A minibinder against A-type ATP synthase subunit E

The starting design was a 65-residue helical minibinder that lay against a mostly helical surface of A-type ATP synthase subunit E from Thermoplasmata. Every structure and every effect on binding described here was computed, and none was measured.

Target sequence, possibly one domain of the protein: MAIEDLIQEINNNAAKEAEEIIKKANEEARRIIEEAKREAASKAEEIIKSAEKEANIAKNKILAMARRDASKHIIEAKEKLINECMEEIKKKLKKLPSKQYKNYVEKVIEEAKKEIEDAYLLISRKEDEEIAKKIGMEVKGKIDAIGGVIIKSKDGSKEINATFDALLERMKEELRIKIADKLWKQ

Starting binder sequence: MKTEKELKEMFAEAAEKFFKSGGKDEEAKKELDEISKDLPLEMKQMFIVYLIVLGIIYGEKEEEQ

Computed backbone of the complex, before any changes:
């Protein structure tokens, strides 16, 4: 066997080993790049999903605020109508037919005389003066009221406020509920 | 013993039944009388005015004006 044949075999084996080293290095490089691409895609997907979630939360918040604002406007409009109805009721009480008004005032004075022996009146209408003369009760002054009278003891110890103003205020919430029911419930 | 608030609510409910019937619901009328029977004068007066006002509300004539 010549030395030349041995040298050539060594060179062929070295070239073959060099090719295998380069091939493995290229396979490893390709694998590293492929893994980096998958990691980047995964991270990009997470960023997009997180942004979509945040955008949806912001959208729902804006919609919820708009619904509350619309409800507020409806409530305010209803409140305004109730207030207008209350004012119309006051106007109608001020113009209450004389017969009905007199019946109310006479009854109130009759009942008050059972509790107050020496009473006098503060009046709001001309009809009250007529009733006072009929019943024989002293009138000591006038008041600015929608209607009705104030009945006082002469010693100042007892007072009955039978004005429409005072009595409307005591039943204000019940009246407002009934007005709302009348306006929006069958 | 019932509070003023409870009495007002009871009276308002009975009064509504009475006026919705056009004054023909005898049970509602009895209920109004029973609620107000032993009340202090100022509460009886308050309820009388409330009935007058309900008569105005249920009169229905205001809708045309």

The binder's third helix supplied most of the interface. Near its beginning, L41 rested against target E111, A112, E115 and I160, and Q45 against target V108 and L167. Binder I48, V49, I52, V53, I56 and I57 continued along a largely hydrophobic surface that included target Y104, F164, L96, L93, L175 and I89, while binder M46, F47 and Y50 gathered around target M171. The first helix ran along a charged edge, where binder E4, K8 and E16 met target R170, E174 and K178.

Each trial made one substitution in the template, meaning the best design up to that point. Throughout, residues numbered up to 65 belong to the binder, and all higher numbers belong to the target.

Trial 1 made the substitution E62D, and predicted binding was essentially unchanged. This position lay in the tail beyond the third helix, where neither glutamate nor aspartate kept any lasting contact with the target. Binder K61 came near the like-charged target K182 in the new model, without evident cost. Shortening an acidic side chain outside the interface made little difference, and the starting design remained the template.

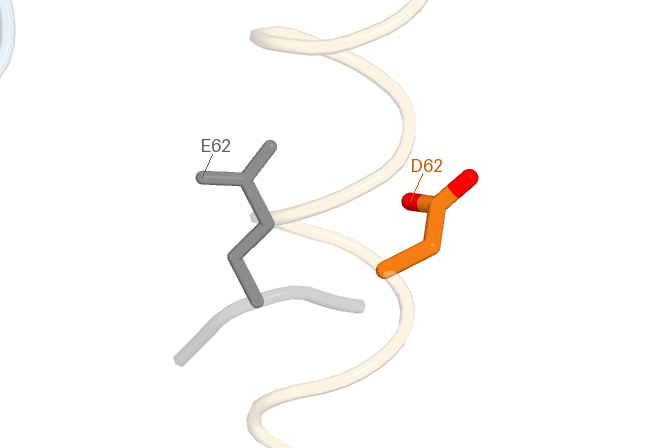
E62D, with the old binder laid onto the new pose and no target residue near enough to draw; in the close-ups the old side chain is gray, the new one orange and target residues blue. Throughout, dashed lines are the polar contacts of just the one model drawn; the text goes by what most predictions agree on, which may be fewer bonds.

In trial 2, M46R reduced predicted binding. The methionine, on the third helix, had lain against target R170 and M171. The variant could not be placed with confidence, so its contacts are unknown. A plausible reading is that arginine brought a positive charge beside R170 while giving M171 a less hydrophobic partner. The template kept M46.

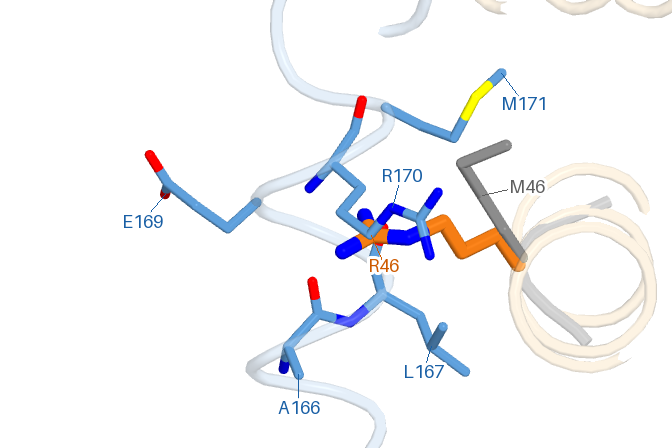
M46R, with the variant laid onto the earlier design's pose beside target A166, L167, E169, R170 and M171.

Trial 3 tested I57M, and computed binding went up. Near the end of the third helix, isoleucine had touched target I89 and K182. Methionine kept both and also reached K178 and I179, although binder L41, at the other end of the helix, lost touch with target I160. The longer, unbranched side chain probably fitted further in among the isoleucines and the lysine stems, which are hydrophobic despite their charged tips. This variant became the template.

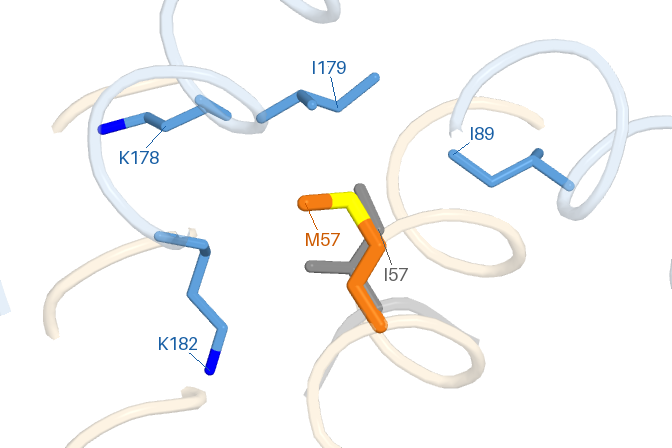
I57M with target I89, K178, I179 and K182.

With K8R in trial 4, predicted binding was weaker. The lysine, on the first helix, had lain against target M171 and E174 and donated a hydrogen bond to the backbone of R170. Arginine kept the packing and formed a salt bridge with E174, but the backbone hydrogen bond disappeared, as did the contact between binder F47 and target M171. Lysine's compact amino group seems to have suited this spot better than the broad guanidinium group, even though the charge was the same. K8 stayed.

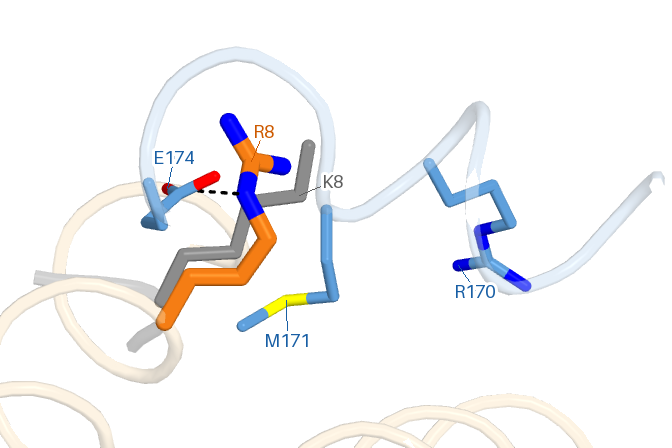
K8R with target R170, M171 and E174.

L54F, in trial 5, was predicted to be severely damaging. The leucine sat on the third helix against target K178. No reliable arrangement of the complex emerged with phenylalanine, which leaves the cause uncertain. A rigid ring may have been too bulky for the space, or may have disturbed the packing between the binder's own helices. Leucine was retained.

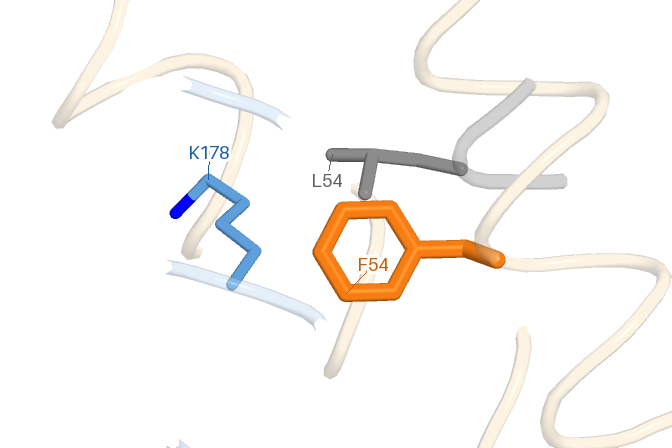
L54F with target K178.

Trial 6 introduced Y50M, and predicted binding improved. Tyrosine, in the middle of the third helix, had touched target M171, E174 and L175, whereas methionine touched only M171. On the first helix, binder A12 now settled against target K178, while binder E16 came near the like-charged D181. A slimmer, flexible hydrophobic side chain may have let the neighboring helix seat more comfortably, so that the fit improved even as position 50 itself touched less. The new template carried both M50 and M57.

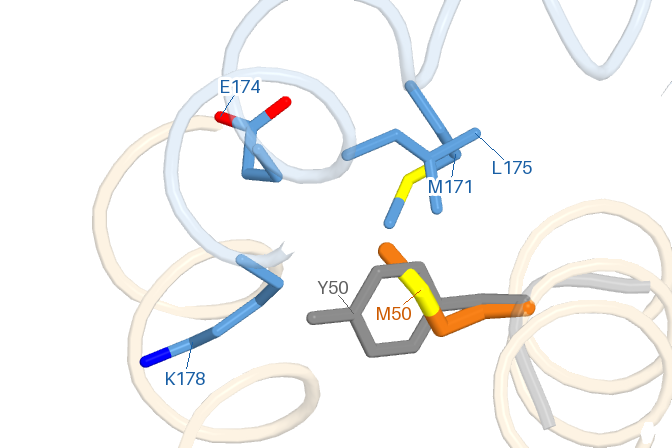
Y50M with target M171, E174, L175 and K178.

Computed binding fell sharply with E4Y in trial 7. The glutamate, at the start of the first helix, had formed a salt bridge with target R170. Tyrosine found no stable partner on the target, and further along the helix binder A12 lost its contact with K178. The ion pair probably helped to hold this helix against the target, a job that an uncharged ring did not take over. The substitution was discarded.

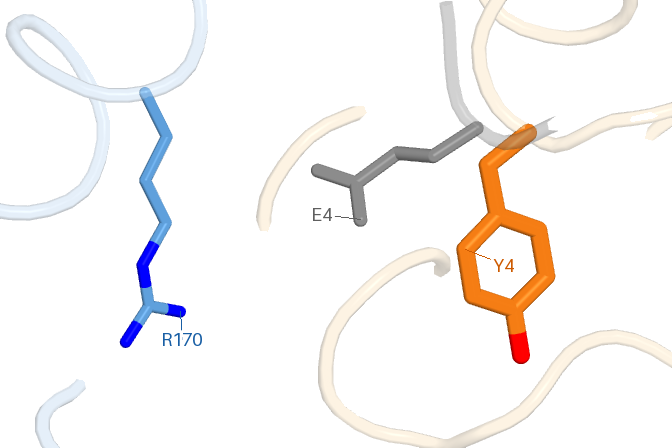
E4Y with target R170.

In trial 8, V53I made predicted binding much weaker. Valine, on the third helix, had sat among target I89, L93 and L175. Isoleucine kept these neighbors and added L168, but binder A12 again lost K178. The cost of a single extra methylene group suggests that valine already filled the available space, and that anything longer wedged the surfaces apart. An added hydrophobic contact was no guarantee of a better fit, and V53 remained.

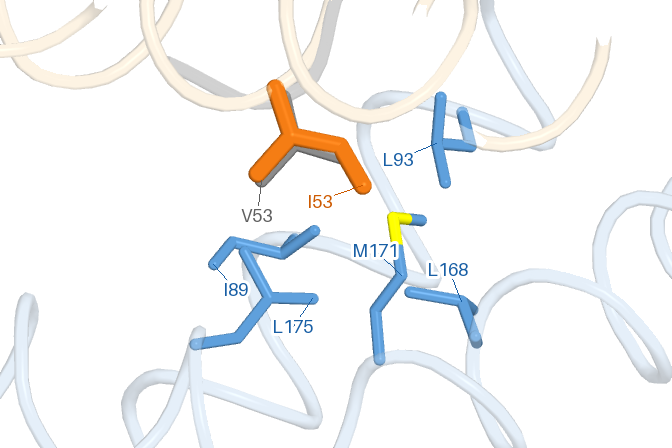
V53I with target I89, L93, L168, M171 and L175.

Trial 9 tried Y58E, which reduced predicted binding. The tyrosine, at the end of the third helix, had rested against target K182. Glutamate replaced that packing with a salt bridge to the same lysine. Meanwhile binder A12 and E16 both lost their packing against K178, and E16 moved away from D181. An ion pair at the edge of an interface competes with water, and here it was apparently worth less than a ring lying against the lysine. The template kept its tyrosine.

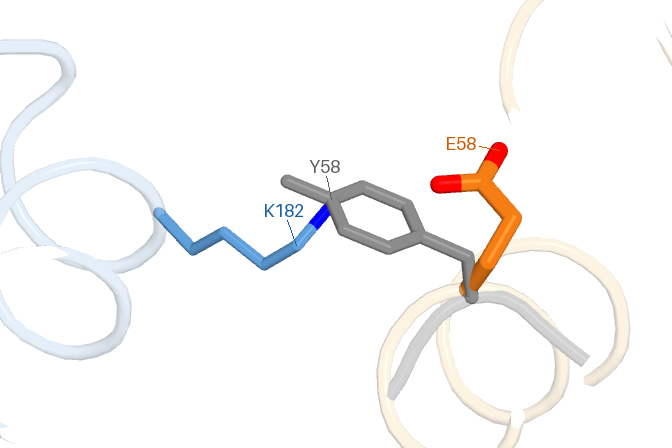
Y58E with target K182.

F47L followed in trial 10, and computed binding went down steeply. This third-helix phenylalanine had touched target M171 in the starting design, but it had no persistent target contact in the current template, and neither did leucine. Binder M57 lost its packing against K182, while binder E60 and K61 picked up contacts with K92 and K182, respectively. These shifts do not readily explain so large a loss. The ring may have supported the binder's own fold or positioned its neighbors, and it was kept.

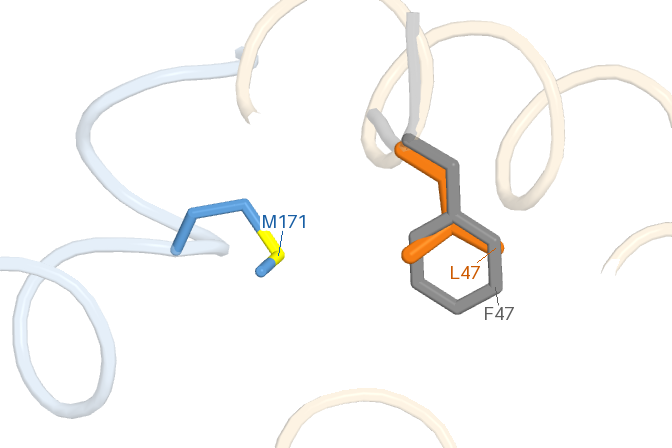
F47L with target M171.

Trial 11 made the substitution E13Y, and predicted binding was weaker. Both side chains only grazed target K178 from the first helix, but with tyrosine the adjacent binder A12 lost its contact with that lysine. Glutamate may have offered a useful attraction to K178 even at a distance, although such marginal contacts make this a tentative explanation. The template was left as it was.

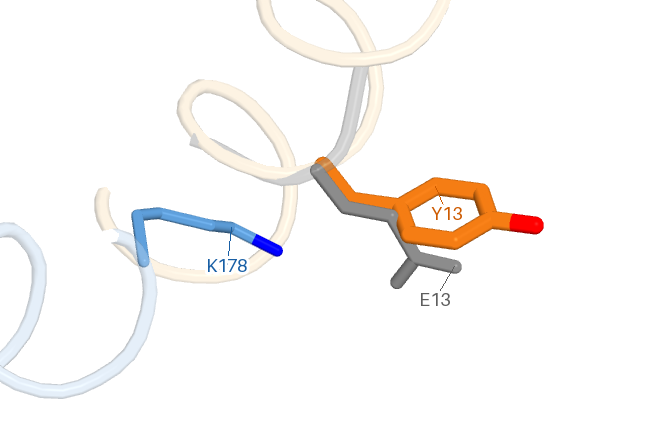
E13Y with target K178.

In trial 12, M57G was predicted to be highly damaging. Methionine had nestled among target I89, K178, I179 and K182, with a hydrogen bond from its backbone to K182. The position of the glycine variant on the target was too uncertain to interpret. Glycine has no side chain to fill that space and also tends to loosen helices, and either could have contributed. Methionine had now outperformed both isoleucine and glycine, consistent with a need for hydrophobic reach, and it stayed.

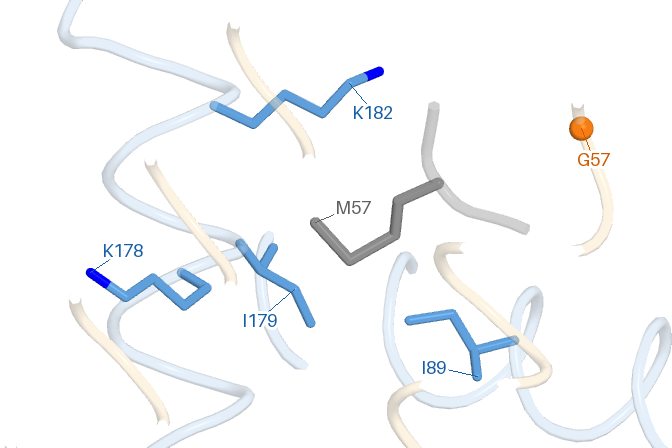
M57G, with the variant laid onto the earlier design's pose beside target I89, K178, I179 and K182.

E9R, in trial 13, was predicted to be tolerated, with no clear gain or loss. Glutamate and arginine alike merely brushed target E174 from the first helix, and the only new contact was a distant one between binder E60 and target K92. Reversing a charge near an acidic residue might look attractive, but this side chain was apparently too peripheral to form a useful pair. The change was not carried forward.

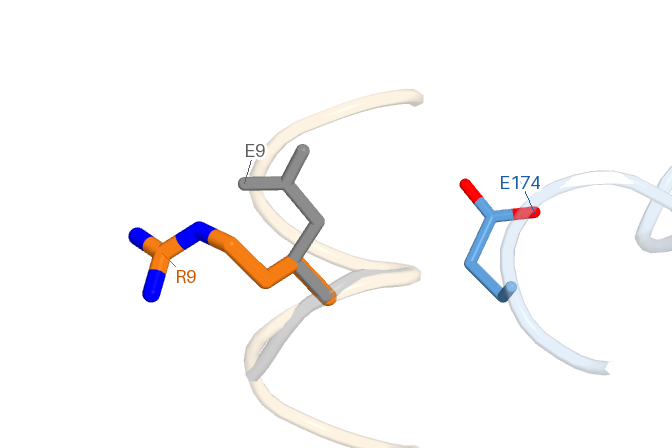
E9R with target E174.

Trial 14 tested Q45M, and predicted binding was stronger. Glutamine, early in the third helix, had lain against target V108 and L167. Methionine kept those contacts and extended to I160, on a strand, and A162, in the following loop. All of these partners are nonpolar, so replacing an amide with a thioether of similar size probably improved the packing and avoided burying a polar group. M45 joined M50 and M57 in the template.

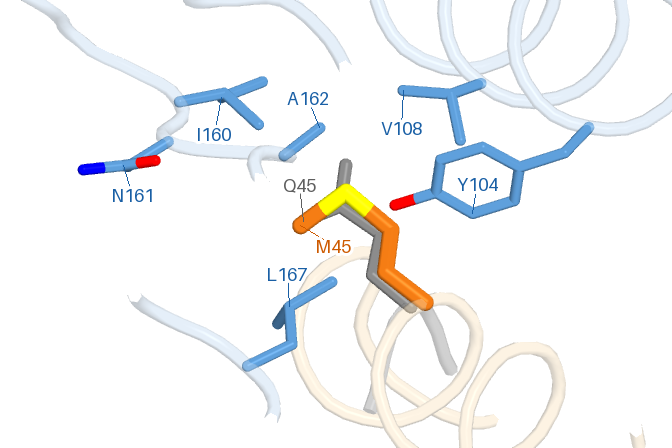
Q45M with target Y104, V108, I160, N161, A162 and L167.

With I56V in trial 15, computed binding went down. Isoleucine, late in the third helix, had touched target K92 and L93, and the shorter valine reached only K92. A new salt bridge from binder E60 to K92 did not make up the difference. This mirrored position 53: one helical turn away, the same extra methylene appeared to be needed to reach L93. I56 was retained.

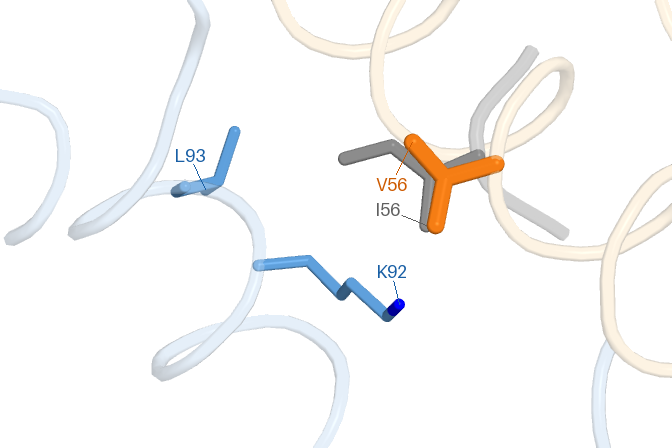
I56V with target K92 and L93.

In trial 16, M46E reduced predicted binding. Glutamate preserved the methionine's contacts with target R170 and M171 and added a salt bridge to R170, and binder M50 gained a contact with L175. However, binder K8 lost the salt bridge it had by then formed with E174, and binder V53 lost touch with L93. Since both a positive and a negative residue had fared worse at position 46, its main role was probably to give M171 and the stem of R170 a nonpolar cover. Methionine stayed.

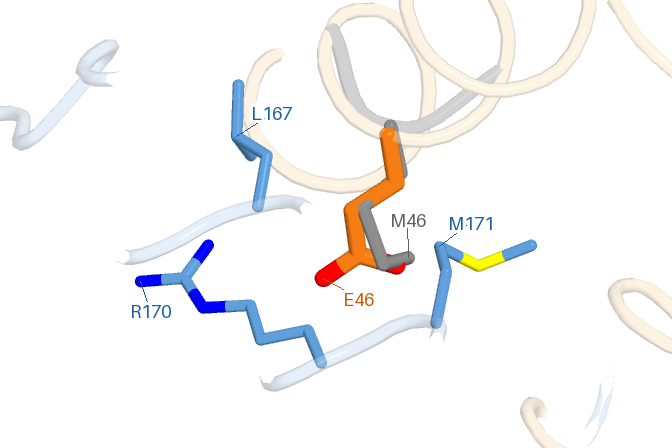
M46E with target L167, R170 and M171.

Trial 17 introduced M50K, and predicted binding was greatly reduced. Lysine still touched target M171 and formed a salt bridge with E174, and binder M46 gained a contact with L167. On the first helix, though, E4 lost its salt bridge to R170, and K8 lost both its hydrogen bond to the R170 backbone and its packing against E174. The new lysine may have competed with K8 for the same acidic neighborhood and displaced it. Together with the earlier tyrosine, this pointed to a slim, uncharged side chain at position 50, and M50 was kept.

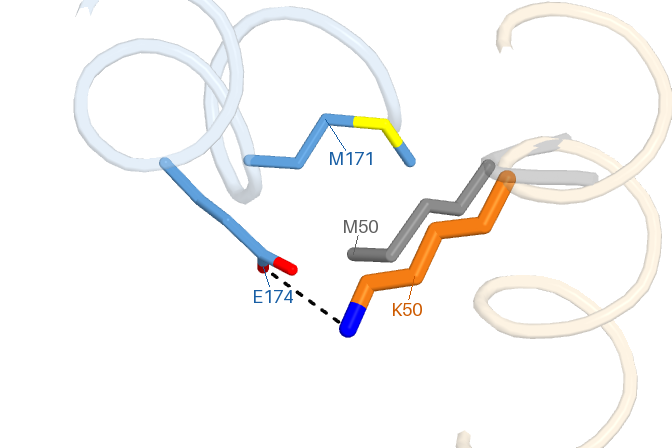
M50K with target M171 and E174.

E60V, in trial 18, left predicted binding about the same. Neither residue engaged the target consistently from the tail. Although E60 had met target K92 in some earlier variants, removing its charge had no evident cost, and valine found no hydrophobic partner. The template did not change.

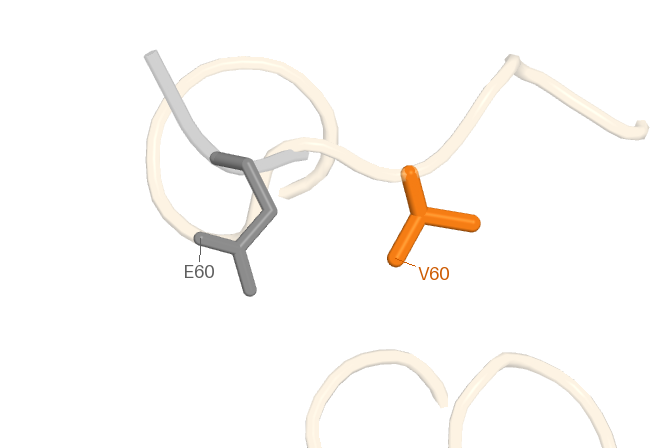
E60V, with the old binder laid onto the new pose and no target residue near enough to draw.

The best design overall was the one from trial 14, carrying Q45M, Y50M and I57M. Its predicted binding was much stronger than that of the starting design, and its interface was modelled with confidence. Alongside the hydrophobic contacts of the third helix, it had salt bridges from binder E4 and E42 to target R170, from K8 to E174, and from E13 and E16 to K178.

Final binder sequence: MKTEKELKEMFAEAAEKFFKSGGKDEEAKKELDEISKDLPLEMKMMFIVMLIVLGIMYGEKEEEQ

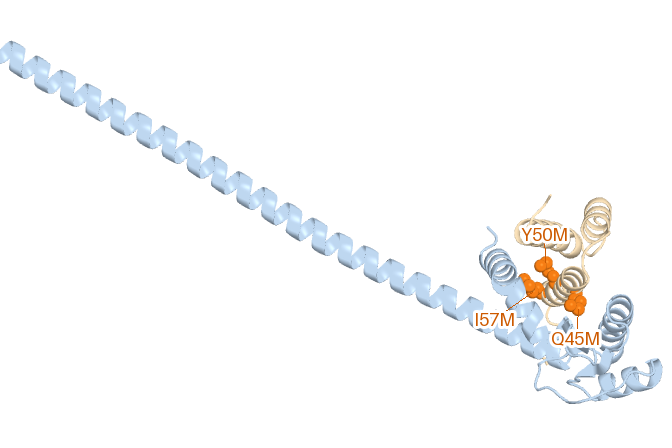
The whole final complex, with the target pale blue, the binder pale orange and the side chains that differ from the start shown as orange spheres.

For this target, the predictions favored a helix with closely fitted hydrophobic side chains. Methionine was preferred at binder position 45 against target V108, I160, A162 and L167, at 46 and 50 around M171, and at 57 among I89, K178, I179 and K182. Size mattered in both directions, with valine favored at 53, isoleucine at 56 and leucine at 54. Aromatic rings were worth keeping at 58, against K182, and at 47, for less clear reasons. Binder L41, I48, V49 and I52 completed this face but were not varied.

Along the charged edge, the predictions favored glutamate at binder position 4 for target R170, lysine at 8 for the R170 backbone and E174, and glutamate at 13 near K178. Positions 9, 60 and 62 were indifferent to the substitutions tried. The changes to avoid were extra bulk at 53 or 54, smaller side chains at 47, 56 or 57, and charges in place of packing at 46, 50 or 58. A new salt bridge appeared at the substituted position in K8R, Y58E, M46E and M50K, and each time it came with lost contacts elsewhere and weaker predicted binding.